Client: The target is a Gammaproteobacteria acylphosphatase: MTDAKKTARFIIHGRVQGVFFRDTARQVARRLNIKGSAINLLDGTVEIVAEGTPEAVKKFQSWLMIGPDMATVEKVEVVGIEYHLEFKDFKIG

The starting nanobody, numbered sequentially: QVQLVETGGGLVQAGGSLRLSCAASGSTSSIRLMGWFRQAPGKEREFVATINTKNGRTYYADSVKGRFTISRDNGKNMVYLQMHSLKPEDTAIYYCAALAFGPYDPYDLYFYWGQGTQVTVSS

Folding the sequences together gives this model.
């Protein structure tokens, strides 16, 4: 394991559910070689966990500020950073 | 295919103000985010501020919120960073950055960086 990995956790606020946010995030994550998850939370936000190189995570965080065309992203909240050695894919839920 | 040119860096006393400008040229119609990152000596390049070029929404790092304002000139592909209440810890090379969608695949993201402009804040 020669490359540094970073795990970041974000809470996405705005009109972000029911707008293909999670599926679009998965498509972008795959292109950036990001592992993790995108999950709709009961309070109307989307939780994103992203593991990848620091550069890839930075690019992904920037995309999260845009979201898909139908979304309106009001805030990308950075929450705790975790290491998840079991990520093999980017899941949605 | 996008070029970014920063201007406005320099030396300023603590508590002072500075305004950075970034001009984008080339294939600019696909740019969806423009903004600023900075790199202090011995540290990683860090996010400062961005603006969504479609809806004008702005995003700031906690360390600059309330002191820095990002804005955009719709007619000229220009982005500005107005910096107030500058501190020695704001000393860094400031890089303009842009995120664009690919021409054939919007999930294909292109990141562009300027050459950077030095900001030095003396006490």
């Amino acid at each position: 394991m020669t490359d540094a990995k970073k795990t970041a956790r974000f809470i996405i606020h705005g009109r972000v559910q029911g707008v293909f946010f999670r599926d679009t995030a998965r498509q972008v994550a795959r292109r950036l070689n990001i592992k993790g998850s995108a999950i709709n939370l009961l309070d109307g936000t989307v939780e994103i966990v992203a593991e990848g190189t620091p550069e890839a995570v930075k690019k992904f965080q920037s995309w999260l500020m845009i979201g898909p065309d139908m979304a309106t992203v009001e805030k990308v909240e950075v929450v705790g950073i975790e290491y998840h050695l079991e990520f093999k894919d980017f899941k949605i839920g | 295919q996008v070029q970014l040119v920063e201007t406005g860096g320099g030396l300023v006393q603590a508590g002072g103000s500075l305004r950075l400008s970034c001009a984008a040229s080339g294939s600019t119609s696909s740019i969806r985010l423009m903004g600023w990152f900075r790199q202090a000596p011995g540290k990683e390049r860090e996010f400062v501020a961005t603006i969504n070029t479609k809806n004008g929404r702005t995003y700031y790092a906690d360390s600059v919120k309330g002191r820095f304002t990002i804005s955009r000139d719709n007619g000229k592909n220009m982005v500005y960073l107005q910096m107030h209440s500058l501190k020695p810890e704001d000393t860094a090379i400031y890089y303009c950055a842009a995120l664009a969608f690919g021409p054939y695949d919007p999930y294909d993201l292109y990141f562009y960086w300027g050459q950077g402009t030095q900001v030095t804040v003396s006490s």

Consultant: Every structure and outcome here is computed, and none is measured.

Client: The first mutant is Y59W with D105G. The binder's Y59, in CDR2, packs on target M65 and hydrogen-bonds to the backbone of M65 and V73. Its D105, in CDR3, forms a salt bridge with target R31. Would you expect these mutations to loosen its hold?

Consultant: Yes, the predicted hold loosens, so the starting design remains the reference. No reliable pose emerges. Tryptophan lacks tyrosine's hydroxyl and glycine has no charge, so two polar anchors probably go at once.

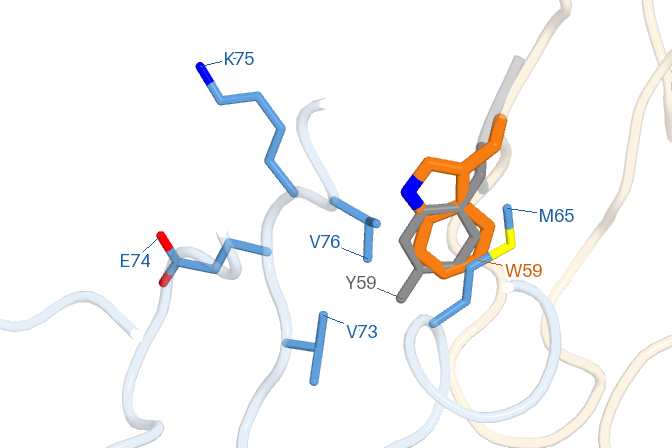
Y59W near target M65 and V73, with the old side chain gray, the new one orange and target residues blue. In every panel, a dashed line is a polar contact in that particular model; the description keeps to bonds found in a majority of the models.

Client: Consider L99D with L109N, both in CDR3. L99 rests on target S62 and W63, and L109 on V28 and W63. Does this raise, lower or preserve binding?

Consultant: It lowers predicted binding sharply, leaving the nanobody's placement uncertain. Burying aspartate and asparagine against this hydrophobic patch would likely strip away their water with little in return.

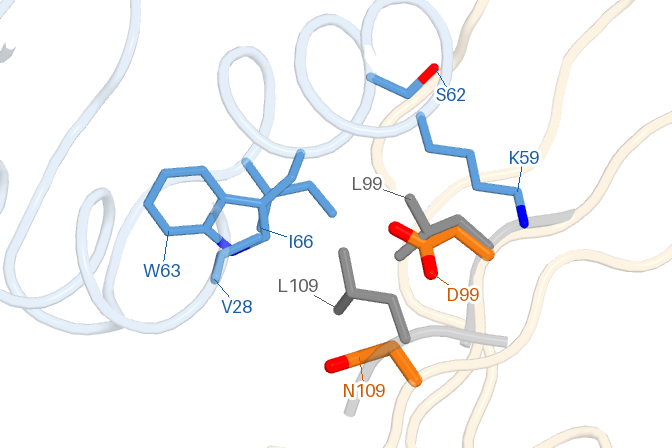
L99D and L109N, overlaid on the reference pose near target V28, S62 and W63.

Client: Tell me if Y59F, Y107N and F111L compromise binding. Y59 holds the target's backbone. In CDR3, Y107 lies on target T24, Q27 and R31, and F111 on K59 and S62.

Consultant: Yes, predicted binding is severely compromised, with no trustworthy pose. Removing a hydroxyl and two aromatic rings could cost both hydrogen bonding and packing, though the shares can't be separated.

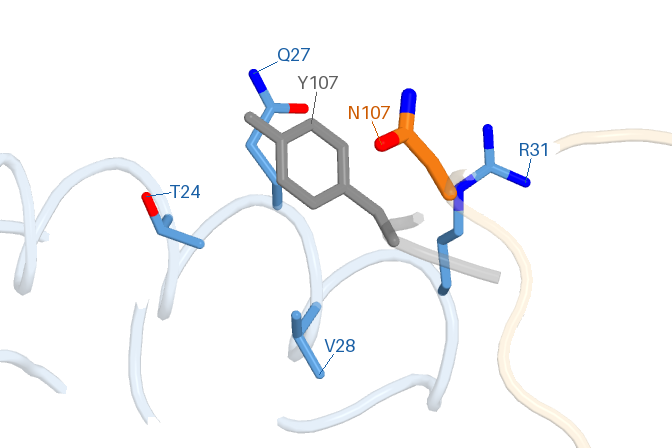
Y107N on the reference pose, beside target T24, Q27 and R31.

Client: Would you expect Y59W, Y107R and L109R to loosen the hold? The original residues meet target M65, R31 and W63, respectively.

Consultant: Yes, it loosens greatly in the prediction, and the complex is ill defined. Two new positive charges near target R31 and a hydrophobic patch plausibly bring repulsion and costly burial.

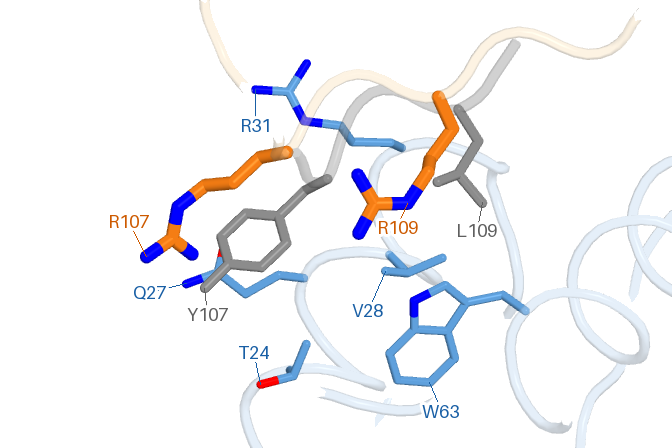
Y107R and L109R, superposed on the reference near target V28, R31 and W63.

Client: Consider L109M with F111H, replacing residues that touch target V28 and W63, and K59 and S62. Does binding rise, fall or hold?

Consultant: It is predicted to fall steeply, with no dependable geometry to inspect. Methionine is still hydrophobic but more flexible, while histidine is smaller and more polar than phenylalanine. Either might spoil a close fit.

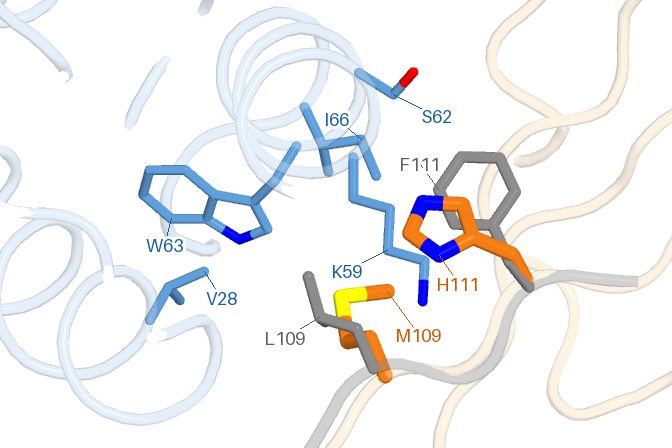
L109M and F111H in the reference pose, with target V28, K59, S62 and W63.

Client: Tell me if L99Q with D105E compromises binding. L99 covers target S62 and W63, and D105 pairs with R31.

Consultant: Yes, computed binding suffers badly, and the pose is unresolved. Glutamate keeps the negative charge, so I suspect the polar glutamine beside target W63, although glutamate's extra length could also matter.

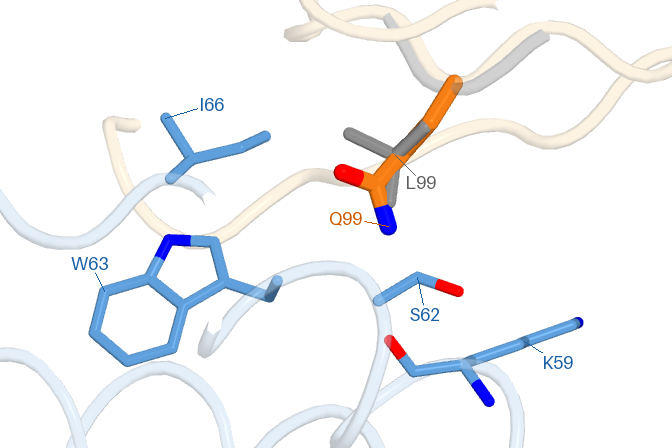
L99Q laid over the reference, near target S62 and W63.

Client: Would you expect L99Q to loosen the hold when paired with D108W? L99 sits against target W63, while D108, also in CDR3, only grazes R31.

Consultant: Yes, the modelled hold is much looser, again without a credible pose. The recurrence of L99Q adds to the suspicion that this position needs a hydrophobic side chain, but the bulky new tryptophan may do its own damage.

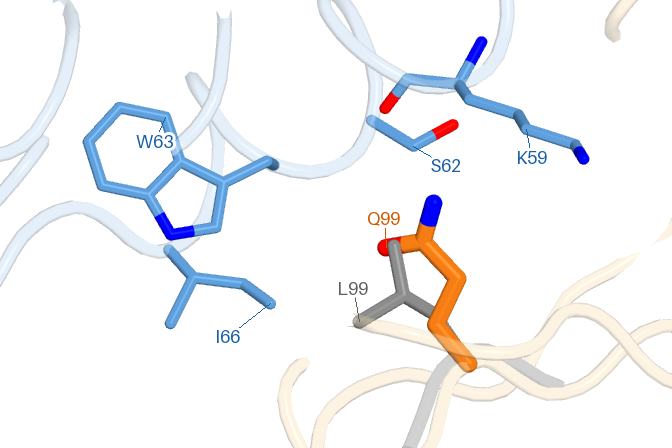
L99Q on the reference pose, facing target K59, S62, W63 and I66.

Client: Consider R57L, Y107Q and D108Q. R57, in CDR2, brushes target V73 and E74, Y107 packs on T24, Q27 and R31, and D108 skims R31. What happens to binding?

Consultant: Predicted binding drops a long way, and no placement is convincing. Y107 has the most contact to lose, and glutamine probably cannot replace its flat ring against the target's helix.

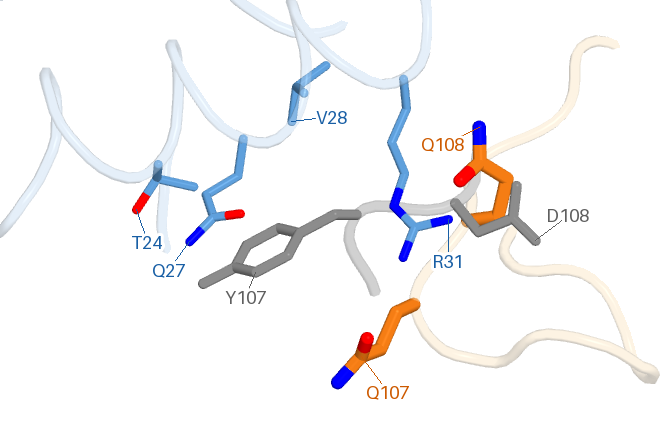
Y107Q and D108Q, overlaid on the reference beside target Q27 and R31.

Client: Tell me if N52G, K54R and Y107R compromise binding. In CDR2, N52 lightly touches target M65 and I66, and K54 just reaches D69. Y107 leans on R31.

Consultant: Yes, heavily, according to the prediction, which settles on no clear pose. The CDR2 contacts are marginal, so the likelier cause is trading a well-packed ring for a positive charge beside target R31.

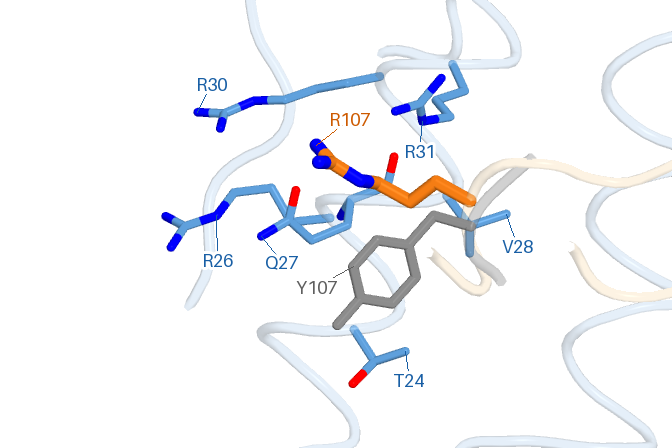
Y107R in the reference pose, near target T24, Q27 and R31.

Client: Would you expect F101I with G102S to loosen the hold? In CDR3, F101 packs on target W63 and I66, and G102 has no lasting contact.

Consultant: No, the predicted hold tightens, and this mutant becomes the reference. I101 keeps target I66 but gives up W63, and S102 makes no consistent contact, so the contacts don't explain the gain. A compact isoleucine may fit better, or serine may restrain the loop; neither is tested alone.

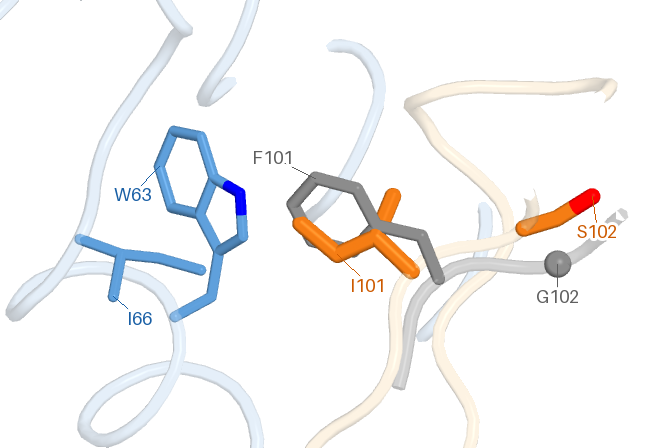
F101I and G102S near target W63 and I66.

Client: Consider Y59N, D105Q and F111A on that new reference. Y59 bonds to the backbone of target M65 and V73, D105 pairs with R31, and F111 rests on K59. Is binding raised, lowered or preserved?

Consultant: It is lowered markedly in the prediction, with no secure pose. Asparagine is probably too short to reach the backbone, glutamine cannot form a salt bridge, and alanine offers little packing surface.

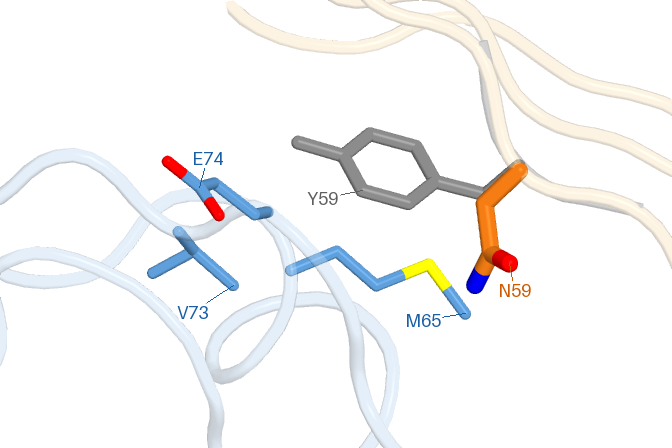
Y59N superposed on the reference, near target M65 and V73.

Client: Tell me if R32A, K54R and L109I compromise binding. The binder's R32, in CDR1, packs on target I66 and forms a salt bridge with D69. K54 now has no steady partner, and L109 touches V28 and W63.

Consultant: They don't; they strengthen predicted binding, and all three carry forward into the new reference. A32 barely reaches target I66 and loses the salt bridge, while R54 brushes D69. I109 keeps W63 and exchanges V28 for target L32, and Y107 picks up V28. In the binder's framework, R45 gains packing on target K58, and E44 switches its salt bridge from K58 to K6. Isoleucine's branching may let the interface settle more snugly, but no single mutation can take the credit.

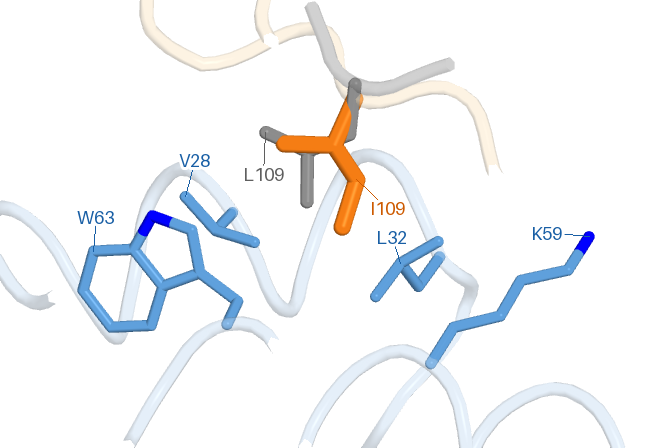
L109I among target V28, L32 and W63.

Client: Would you expect R54K, Y107I and F111V to loosen the hold? R54 skims target D69, Y107 spans T24, Q27, V28 and R31, and F111 lies on K59 and S62.

Consultant: Yes, the computed hold is far looser, and the arrangement is uncertain. Lysine at 54 is tolerated in earlier references, which points toward the two lost rings. Hydrophobic character alone may not replace a broad aromatic face.

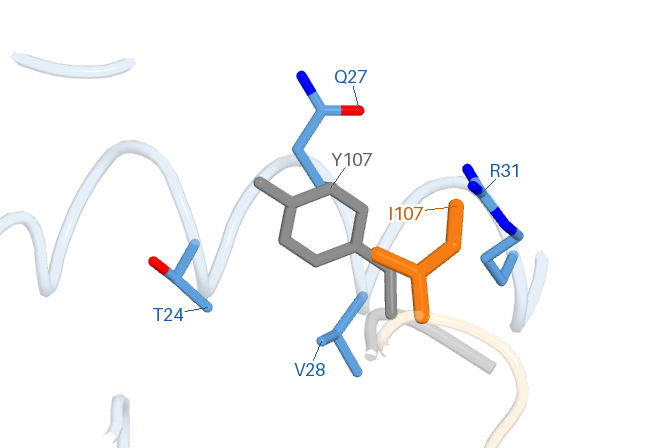
Y107I on the reference pose, against target T24, Q27, V28 and R31.

Client: Consider Y59T, Y107G and F111N. These rings lie on target M65 and V73, the helix around Q27, and K59 and S62, respectively. Which way does binding go?

Consultant: Far down in the prediction, with no believable pose. Three separate patches presumably lose their cover, and threonine's hydroxyl sits too near its own backbone to stand in for tyrosine's.

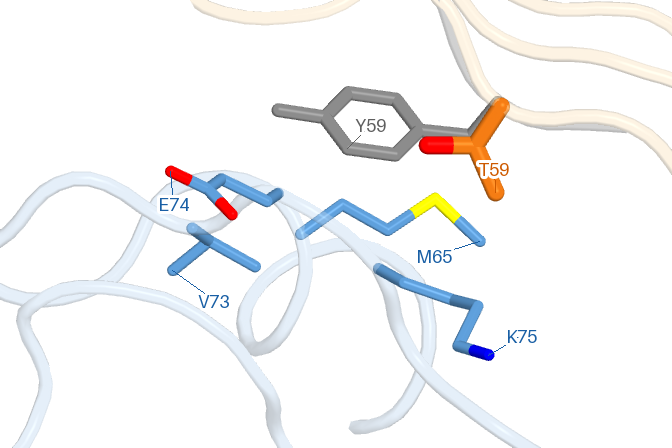
Y59T laid over the reference, near target M65 and V73.

Client: Tell me if Y59G with D105S compromises binding. Y59 packs on and hydrogen-bonds to target M65 and V73, and D105 pairs with R31.

Consultant: Yes, predicted binding is greatly weakened. G59 makes no stable contact, and S105 hardly touches target R31. The binder's D108 takes up a salt bridge with R31, but that apparently cannot make up for the two lost anchors.

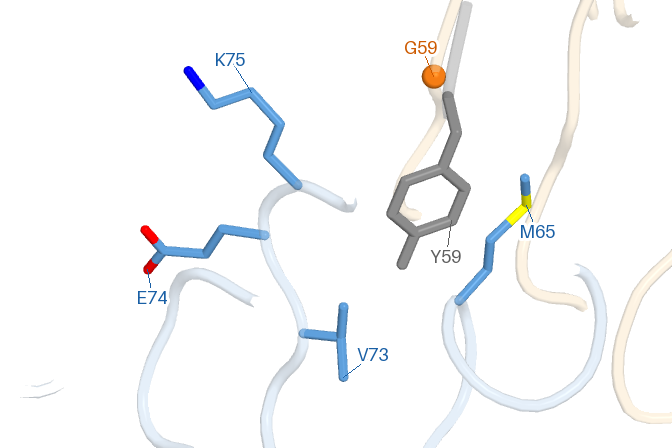
Y59G near target M65 and V73.

Client: Would you expect Y59D with Y107L to loosen the hold? Y59 meets target M65 and V73, and Y107 covers T24, Q27, V28 and R31.

Consultant: Yes, the predicted loss is large, and no pose stands out. Aspartate puts a short, charged group where a ring lay on hydrophobic residues, and leucine probably covers less of the helix than tyrosine.

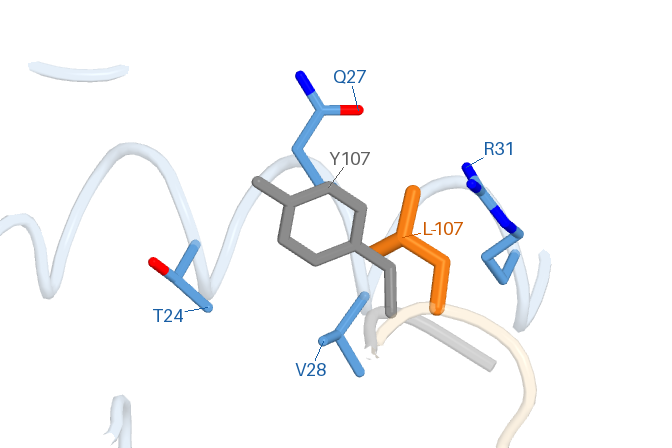
Y107L in the reference pose, beside target T24, Q27, V28 and R31.

Client: Consider L99M with Y107R. L99 packs on target S62 and W63, and Y107 on the stretch from T24 to R31. Does this raise, lower or preserve binding?

Consultant: It lowers predicted binding greatly, without a well-supported pose. Arginine again brings a like charge toward target R31, so this says little about whether methionine alone could serve at 99.

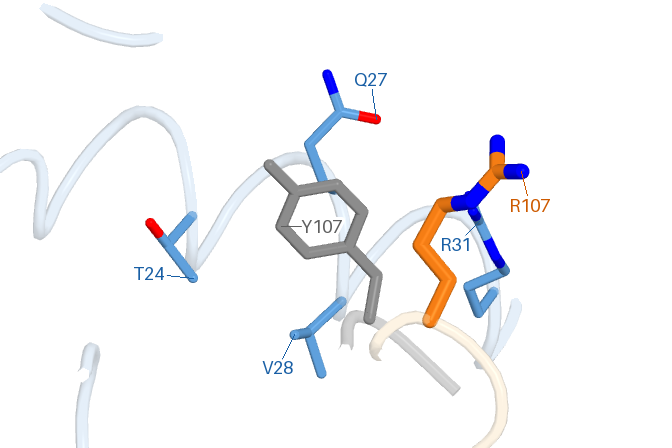
Y107R overlaid on the reference, near target T24, Q27, V28 and R31.

Client: Which design comes out best overall?

Consultant: The one carrying R32A, K54R, F101I, G102S and L109I. It is predicted to bind far better than the start, though its modelled interface is only moderately certain.

Its sequence is: QVQLVETGGGLVQAGGSLRLSCAASGSTSSIALMGWFRQAPGKEREFVATINTRNGRTYYADSVKGRFTISRDNGKNMVYLQMHSLKPEDTAIYYCAALAISPYDPYDIYFYWGQGTQVTVSS

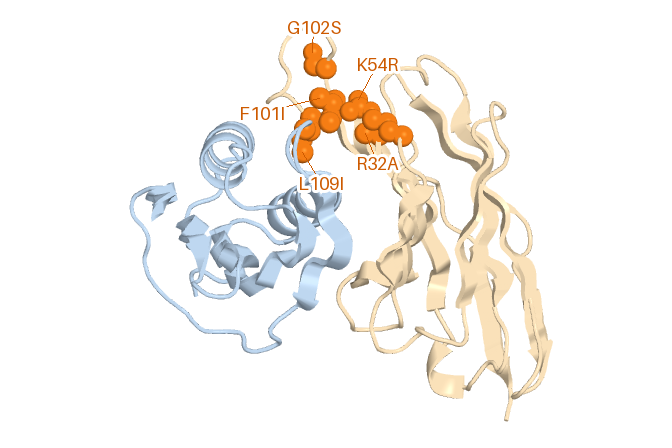
The whole final complex, with the target pale blue, the binder pale orange and the mutated side chains as orange spheres.

Client: So what does this target want from a binder?

Consultant: The predictions favor hydrophobic side chains across its helices: binder L99 and I109 on target W63, with I109 also reaching L32, and binder L33 and I101 on I66. They favor aromatic rings around these, with Y107 along target T24, Q27, V28 and R31, F111 on K59 and S62, and Y59 on M65 and V73, where it also bonds to the backbone. An acidic residue at 105 complements target R31, whereas the salt bridge from binder position 32 appears dispensable. The framework contributes too, with F37, R45 and W113 on target K58, F47 on M65 and E44 paired with K6, though none of these is varied.

The predictions argue against polar or charged residues at 99 and 109, positive charge at 107, and replacing Y59, Y107 or F111. Since every mutant combines mutations, each of these preferences is an inference.